Engineer: This site on a Bacteroidota anti-sigma factor antagonist mixes hydrophobic helix and loop side chains with charged groups and exposed backbone. A binder has to cover the greasy parts while compensating any polar groups it takes out of water. Ours is a nanobody.

The target sequence is: MNITESKAGEINIVSIEGRLDTTNYGELEHHLSSLTDNDEVQILLDLSQLEYISSSGLRILLMFLKKIKAAEGRFMLCSMSNDIKEIFEISGFINIFEIFDDQEAALK

The starting nanobody is: QVQLVESGGGLVQPGRSLRLSCAASGYTGTILSMAWYRQAPGKQRELVASIVGDEYPNYADSVKGRFTISRDNGKNTVYLQMNSLKPEDTAVYYCNVFELDYWGQGTQVTVSS

This is the structural model for those sequences.
């Protein structure tokens, strides 16, 4: 799994490539904790290269959604493949997050 | 060994209510997401409602405003309150745990006059 970060204005873009599962969710947790601990709470998670997400990965997303909302920030997702959308639908996560078709839609 | 046990189904008249429950046993952690699906004869299984934790319910459009999913805090039991039942709600109802491919035997709900 590869994680890259970039910035568009005040929004931190975190891009995930590969699989997010029980073997590596801590890497994403580390990146997101680093942002939130420095009060960077405007976050866009780009899922365009995400191939798979497990329940462990979903737990991390939920944890940071709650943390970012408590800090009055914004946690956005974009560019989900159909396979990832299906996982979000069957898990019940699809309606919890702000989800956009791509970065352009999220950044307006 | 995880077991899912659905209960609360039956034969009811249109406009009446039923409450389904599903208890998960043999699971040592906290289940992230639980759901109700239904399958009518000759149809594909469809999602009816799901809940993440005890705070984030989601509903199929066909049941919004009539059905309510809930979950006991700290327990692995999920409920489906089904109000204003219609004949098209007739199906076998299954509970499911998202991260695992665990399904119960289902409970039959029949709505007819």

Analyst: Every structure and outcome here is a computed prediction, not a laboratory measurement. Numbering runs sequentially along each chain rather than by an antibody scheme. All mutations are in the binder, and each mutant is compared with the parent, the best design up to that point.

Engineer: Binder D101, in CDR3, has no lasting contact with the target. Does D101→S reduce binding?

Analyst: No, it increases predicted binding, and this mutant becomes the parent. The serine makes no lasting contact either. Elsewhere, binder V52 picks up target L62, while binder N58 loses its hydrogen bond to target N95. These shifts don't clearly explain the gain.

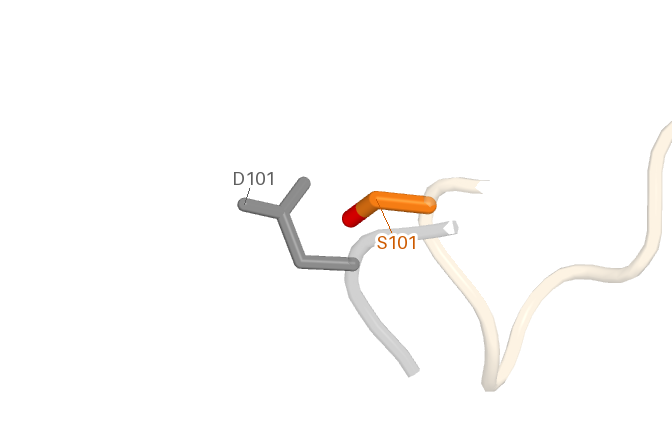
D101→S, with the old side chain gray and the new one orange; target residues, blue in close-ups, are too distant to be drawn here. The close-ups each come from a single predicted structure, whose polar contacts are dashed; the text counts only contacts that most of the models share.

Engineer: In CDR2, D54 grazes target K66, Y56 lies against target L62, L65, K66 and I96, and N58 just reaches target N95. Is binding preserved in D54→T + Y56→F + N58→Y?

Analyst: Preserved and improved, the prediction says, so all three carry forward. T54 sits free of the target, F56 keeps the tyrosine's partners, and Y58 rests on target N95. Binder E99 stops pressing against target S55. The added ring may help, but no single mutation can take the credit.

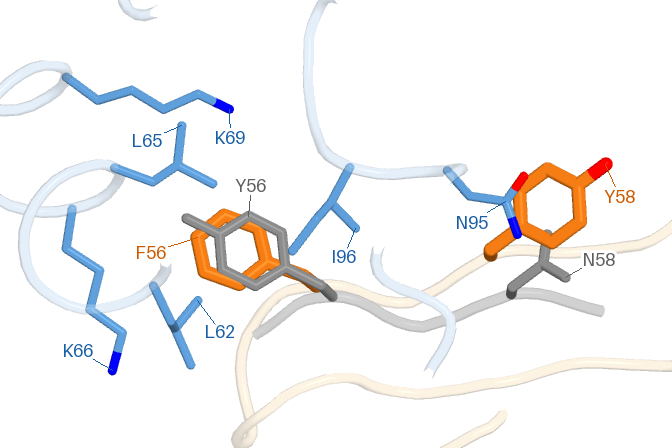
Y56→F + N58→Y beside target L62, L65, K66, K69, N95 and I96.

Engineer: F98, in CDR3, sits against target L58, I90 and S91. Will the target be bound less tightly after F98→V?

Analyst: Yes, far less tightly by prediction, and the parent stays. The mutant has no dependable placement on the target. Valine is also hydrophobic, but probably too short to fill the space the ring occupies.

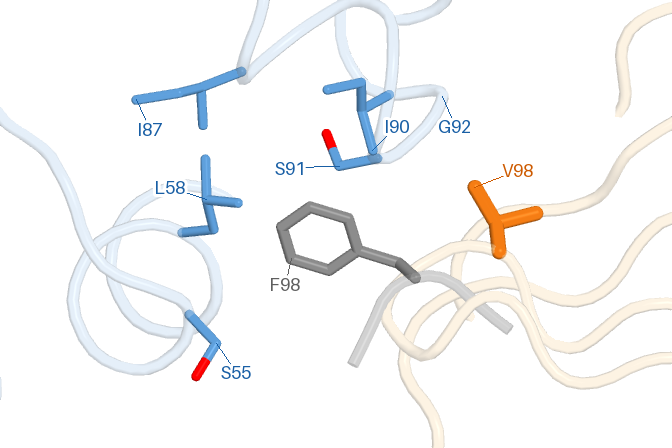
F98→V among target S55, L58, I87, I90, S91 and G92.

Engineer: S33, in CDR1, hydrogen-bonds to the backbone of target S91. Does S33→I reduce binding?

Analyst: Yes, predicted binding drops sharply, so serine stays. No convincing complex emerges. Isoleucine has no hydroxyl, and it likely pushes nonpolar bulk against a backbone group that needs a polar partner.

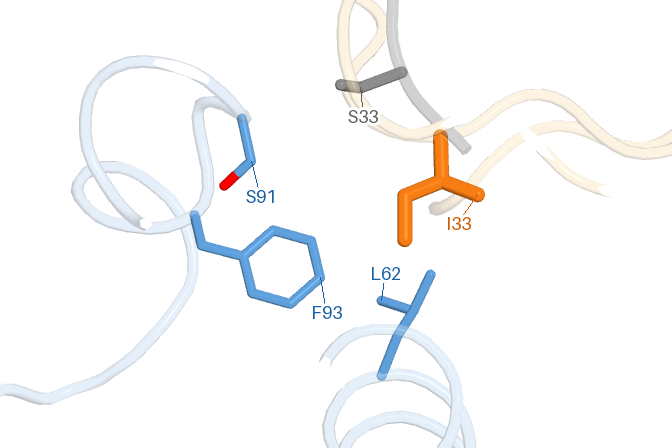
S33→I near target L62, S91 and F93.

Engineer: L32, in CDR1, contacts target L58, R59 and F93. Binder F56 covers target L62, L65, K66 and I96, and binder Y58 meets target N95. Is binding preserved in L32→F + F56→V + Y58→T?

Analyst: No, it's predicted to be greatly reduced, and the parent stands. The binder's position becomes uncertain. One side chain grows while two shrink, so crowding and lost packing are both plausible, and this mutant can't separate them.

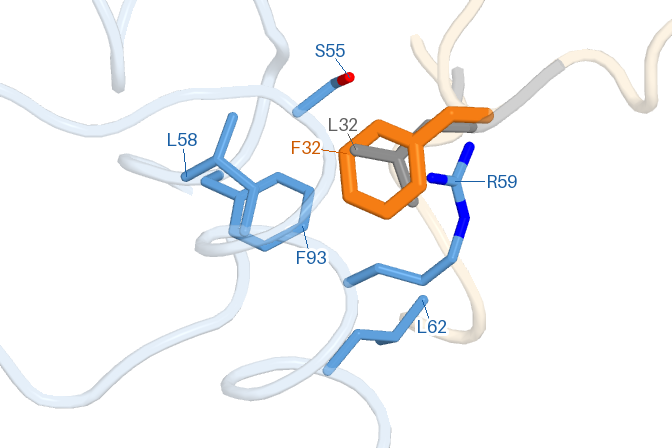
L32→F, overlaid on the parent's pose, with target S55, L58, R59, L62 and F93.

Engineer: Take F56 alone, with its ring against target L62, L65, K66 and I96. Will the target be bound less tightly after F56→I?

Analyst: Yes, much less tightly in the model, so the mutation is dropped. There is no reliable pose to inspect. Hydrophobicity alone seems insufficient: a branched chain probably can't reproduce a ring's reach and flat face.

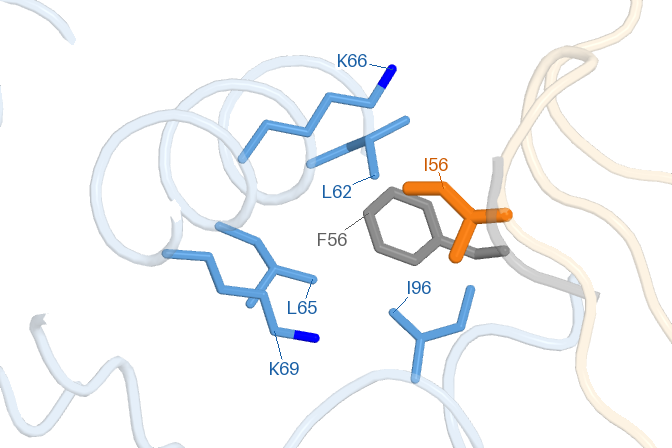
F56→I beside target L62, L65, K66, K69 and I96.

Engineer: In CDR1, T30 hydrogen-bonds through its backbone to target R59, and L32 touches target L58, R59 and F93. In CDR2, V52 nestles against target L62, G92, F93 and I96. Does T30→D + L32→E + V52→F reduce binding?

Analyst: Yes, computed binding falls steeply, and none is kept. The model can't place this mutant with confidence. Acids near target R59 might look attractive, but E32 would put charge against hydrophobic residues, and F52 may be too large. Their shares of the loss are unknown.

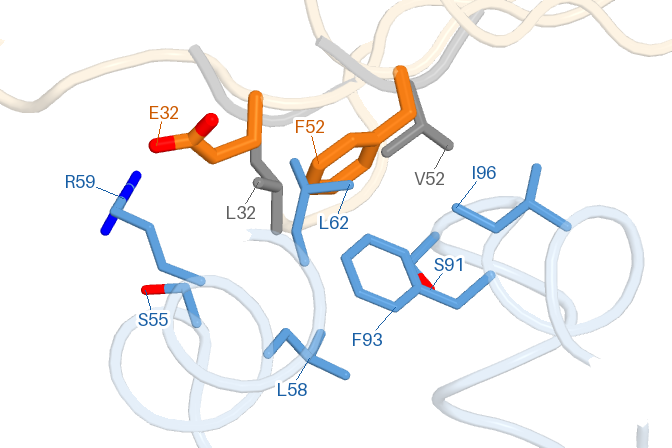
V52→F + L32→E, overlaid on the parent's pose, with target L58, R59, L62, F93 and I96.

Engineer: Binder T30 has that backbone bond to target R59, and G53, in CDR2, only brushes target L62. Binder F56 lies on target L62, L65, K66 and I96, and binder Y58 on target N95. Is binding preserved in T30→S + G53→E + F56→Y + Y58→N?

Analyst: Preserved and improved in the prediction, making this the parent, with positions 56 and 58 back to their starting residues. S30 keeps the backbone bond and adds a side-chain hydrogen bond to target R59. E53 leans on target L62 and forms a salt bridge with target K66. Y56 contacts target L62, K66 and I96, and N58 hydrogen-bonds to target N95.

Elsewhere, binder L32 gains target S55 and binder V52 loses target L62. Binder E99 trades its salt bridge with target R59 for contact with target S54 and a hydrogen bond to the backbone of target S55. The new polar pairings plausibly help, though they arrive together.

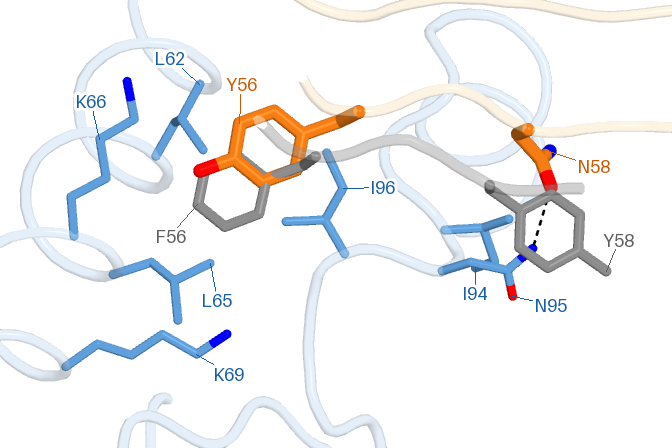
F56→Y + Y58→N with target L62, L65, K66, N95 and I96.

Engineer: So binder Y56 now spans target L62, K66 and I96. Will the target be bound less tightly after Y56→L?

Analyst: Yes, the expected binding is far weaker, and tyrosine stays. Leucine holds only target I96, losing the helix residues. That suggests the ring serves to bridge the target's helix and loop.

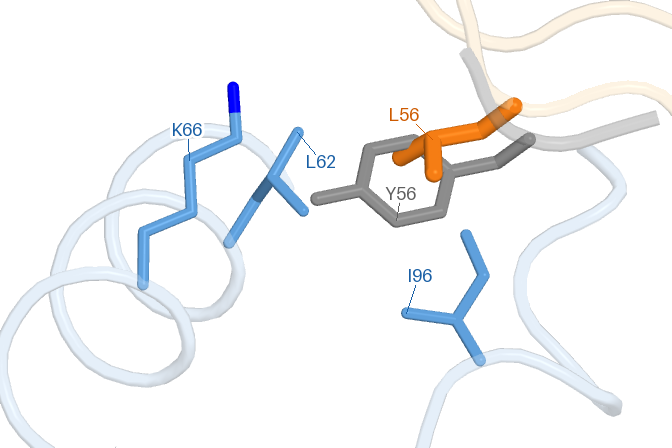
Y56→L beside target L62, K66 and I96.

Engineer: Binder L32 contacts target S55, L58, R59 and F93, binder V52 meets target G92, F93 and I96, and Y56 makes that bridge. Does L32→P + V52→R + Y56→R reduce binding?

Analyst: Yes, severely in the prediction, so the parent is unchanged. No trustworthy arrangement appears. Proline may distort CDR1, and the arginines bring charge to a greasy surface near target K66, but the causes can't be untangled.

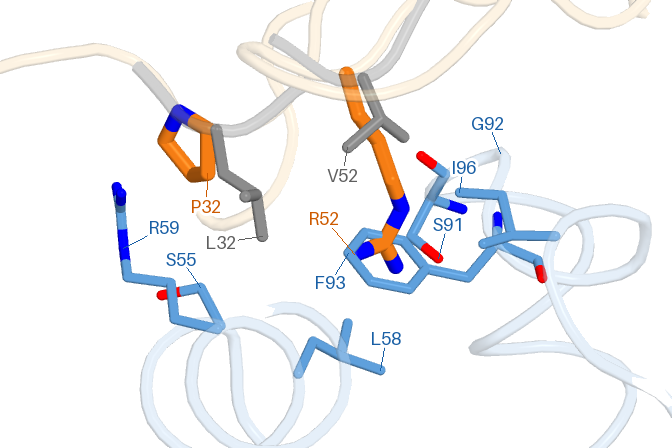
V52→R + L32→P, overlaid on the parent's pose, with target L58, R59, G92, F93 and I96.

Engineer: Is binding preserved with Y56→R alone, replacing the ring that lies on target L62, K66 and I96?

Analyst: No, predicted binding is reduced, and Y56 remains. Arginine leaves those partners for target N95, which loses its hydrogen bond with binder N58. Binder S33 and L47 gain packing against target S91 and I90 respectively, and binder S50 bonds to the backbone of target E89. These additions apparently don't repay the loss of the ring.

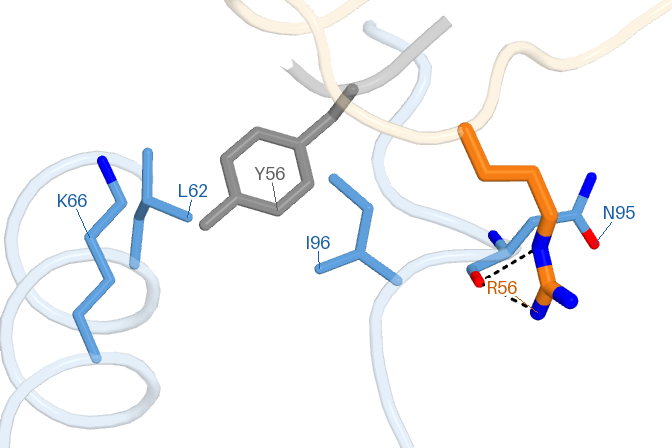
Y56→R with target L62, K66, N95 and I96.

Engineer: In the parent, S50 of CDR2 only skims target G92. Will the target be bound less tightly after S50→N?

Analyst: No, more tightly according to the model, and N50 joins the parent. It hydrogen-bonds to the backbone of target E89 and I90 and settles against target G92. The longer amide probably reaches backbone groups at the helix end, where carbonyls often lack partners within the helix.

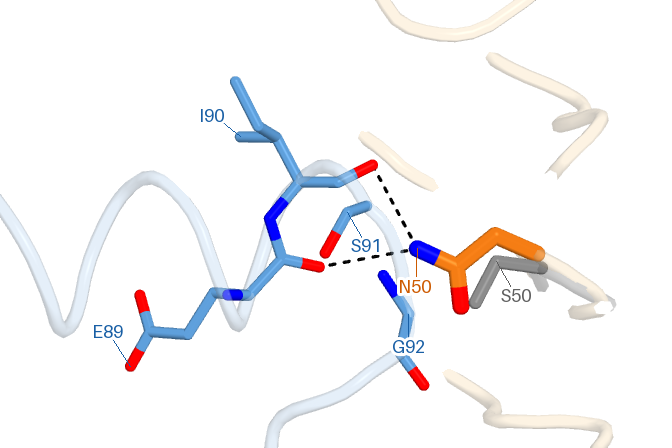
S50→N beside target E89, I90, S91 and G92.

Engineer: Binder N50 makes those bonds, while L32 sits on target S55, L58, R59 and F93, and V52 on target G92, F93 and I96. Does L32→M + N50→H + V52→L reduce binding?

Analyst: Yes, the predicted loss is large, and all three are discarded. The binding geometry is left unresolved. Each mutation roughly preserves polarity but changes shape, which suggests a close fit somewhere among these positions.

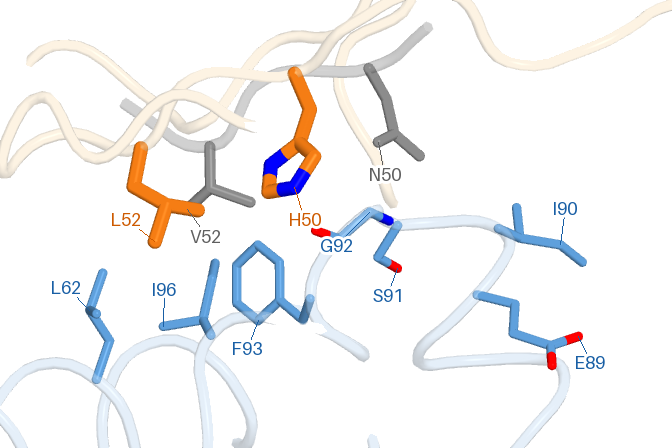
N50→H + V52→L with target E89, I90, G92, F93 and I96.

Engineer: Binder F98 is now surrounded by target S55, L58, I87, I90 and S91. Is binding preserved in the F98→E mutant?

Analyst: No, it's computed to be much weaker, so F98 stays. Glutamate retains only target S91. Binder N50 also loses its bond to the backbone of target E89, as does binder E99 with target S55. A carboxylate likely suits this hydrophobic pocket poorly, and with the valine result, it seems both size and nonpolar character matter.

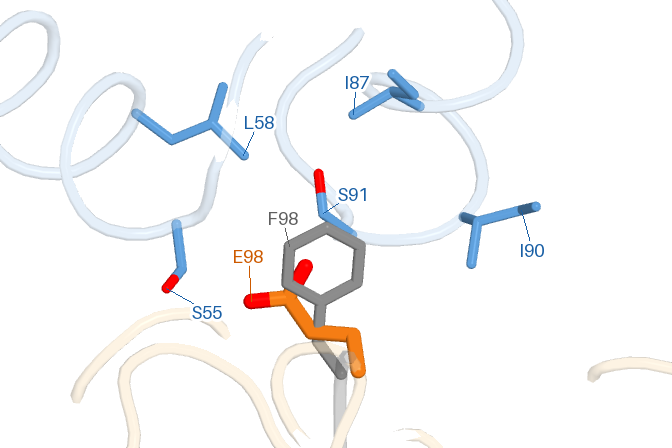
F98→E among target S55, L58, I87, I90 and S91.

Engineer: Binder N58 hydrogen-bonds to target N95. Will the target be bound less tightly after N58→T?

Analyst: Yes, less tightly by prediction, and asparagine is retained. Threonine still touches target N95, but without the hydrogen bond. That needn't be the cause, since its branched shape could itself fit awkwardly.

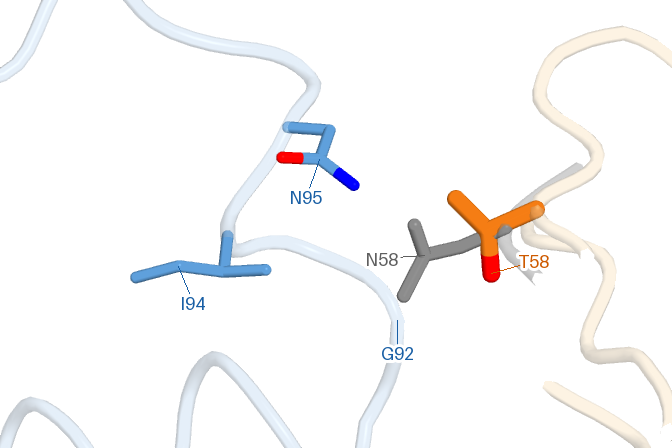
N58→T near target G92, I94 and N95.

Engineer: Binder E53 rests on target L62 and pairs with target K66. Does E53→G reduce binding?

Analyst: Yes, it reduces modelled binding, so E53 stays. Glycine makes no persistent contact, and although binder E55 takes over a salt bridge to target K66, that doesn't make up the difference. This reversal isolates E53 as a contributor, probably through both charge pairing and packing.

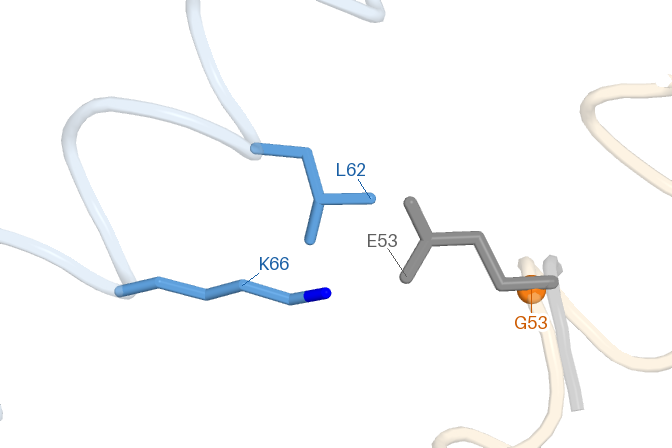
E53→G beside target L62 and K66.

Engineer: Binder L32 lies against target S55, L58, R59 and F93. Is binding preserved with L32→F by itself?

Analyst: No, it's predicted to fall a long way, and leucine is kept. Phenylalanine still meets target L58, R59 and F93, losing only S55. So small a contact change doesn't explain so large a drop, though the ring may fit the space badly.

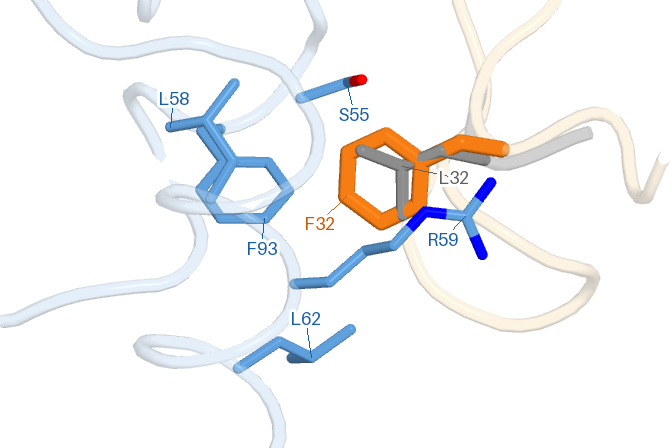
L32→F with target S55, L58, R59, L62 and F93.

Engineer: Back at binder N58, with its hydrogen bond to target N95, will the target be bound less tightly after N58→G?

Analyst: No, about equally tightly in the prediction, and the parent stays. Glycine has no stable contact with the target, so the hydrogen bond appears dispensable. Threonine's penalty therefore more likely reflects its shape than the missing bond.

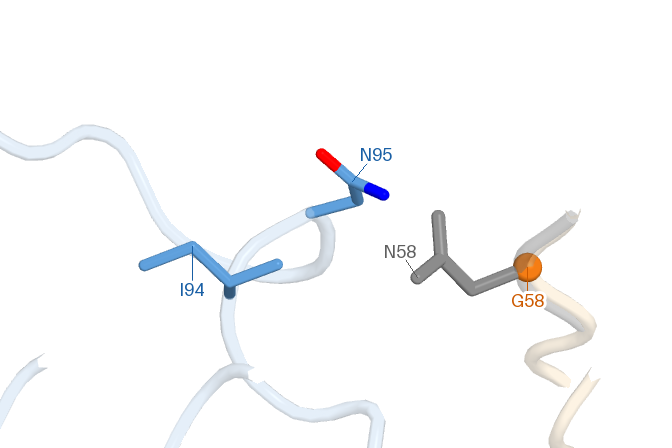
N58→G near target I94 and N95.

Engineer: Which design comes out best overall?

Analyst: The one carrying T30→S + S50→N + G53→E + D54→T + D101→S. It is predicted to bind far better than the starting nanobody, and its interface is modelled with confidence.

Its sequence is: QVQLVESGGGLVQPGRSLRLSCAASGYTGSILSMAWYRQAPGKQRELVANIVETEYPNYADSVKGRFTISRDNGKNTVYLQMNSLKPEDTAVYYCNVFELSYWGQGTQVTVSS

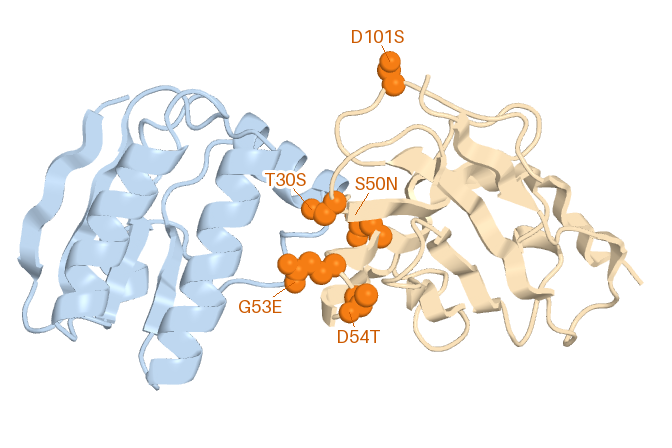
The whole final complex, with the target pale blue, the binder pale orange and side chains that differ from the start as orange spheres.

Engineer: What does this target want from a binder?

Analyst: The predictions favor a hydrophobic core of well-matched shapes. That means leucine at binder 32 against target L58, R59 and F93, phenylalanine at binder 98 against target L58, I87 and I90, and an aromatic ring at binder 56 across target L62, K66 and I96. Tyrosine and phenylalanine both appear at 56 in improved designs. Binder V52 covers target G92, F93 and I96, but it is never mutated alone, so its own requirements are uncertain.

Around that core, they favor polar side chains with suitable reach: serine at binder 33 for the backbone of target S91, asparagine at binder 50 for the backbone of target E89 and I90, and glutamate at binder 53 for target K66. Binder S30 bonds to target R59, though neither it nor T54 has an isolated benefit, and S101 helps for no evident reason. Binder 58 accepts asparagine or glycine more readily than threonine.

They disfavor charge at binder 56 or 98, aliphatic replacements for either ring, phenylalanine at 32, and nonpolar bulk in place of the small hydroxyl side chain at 33.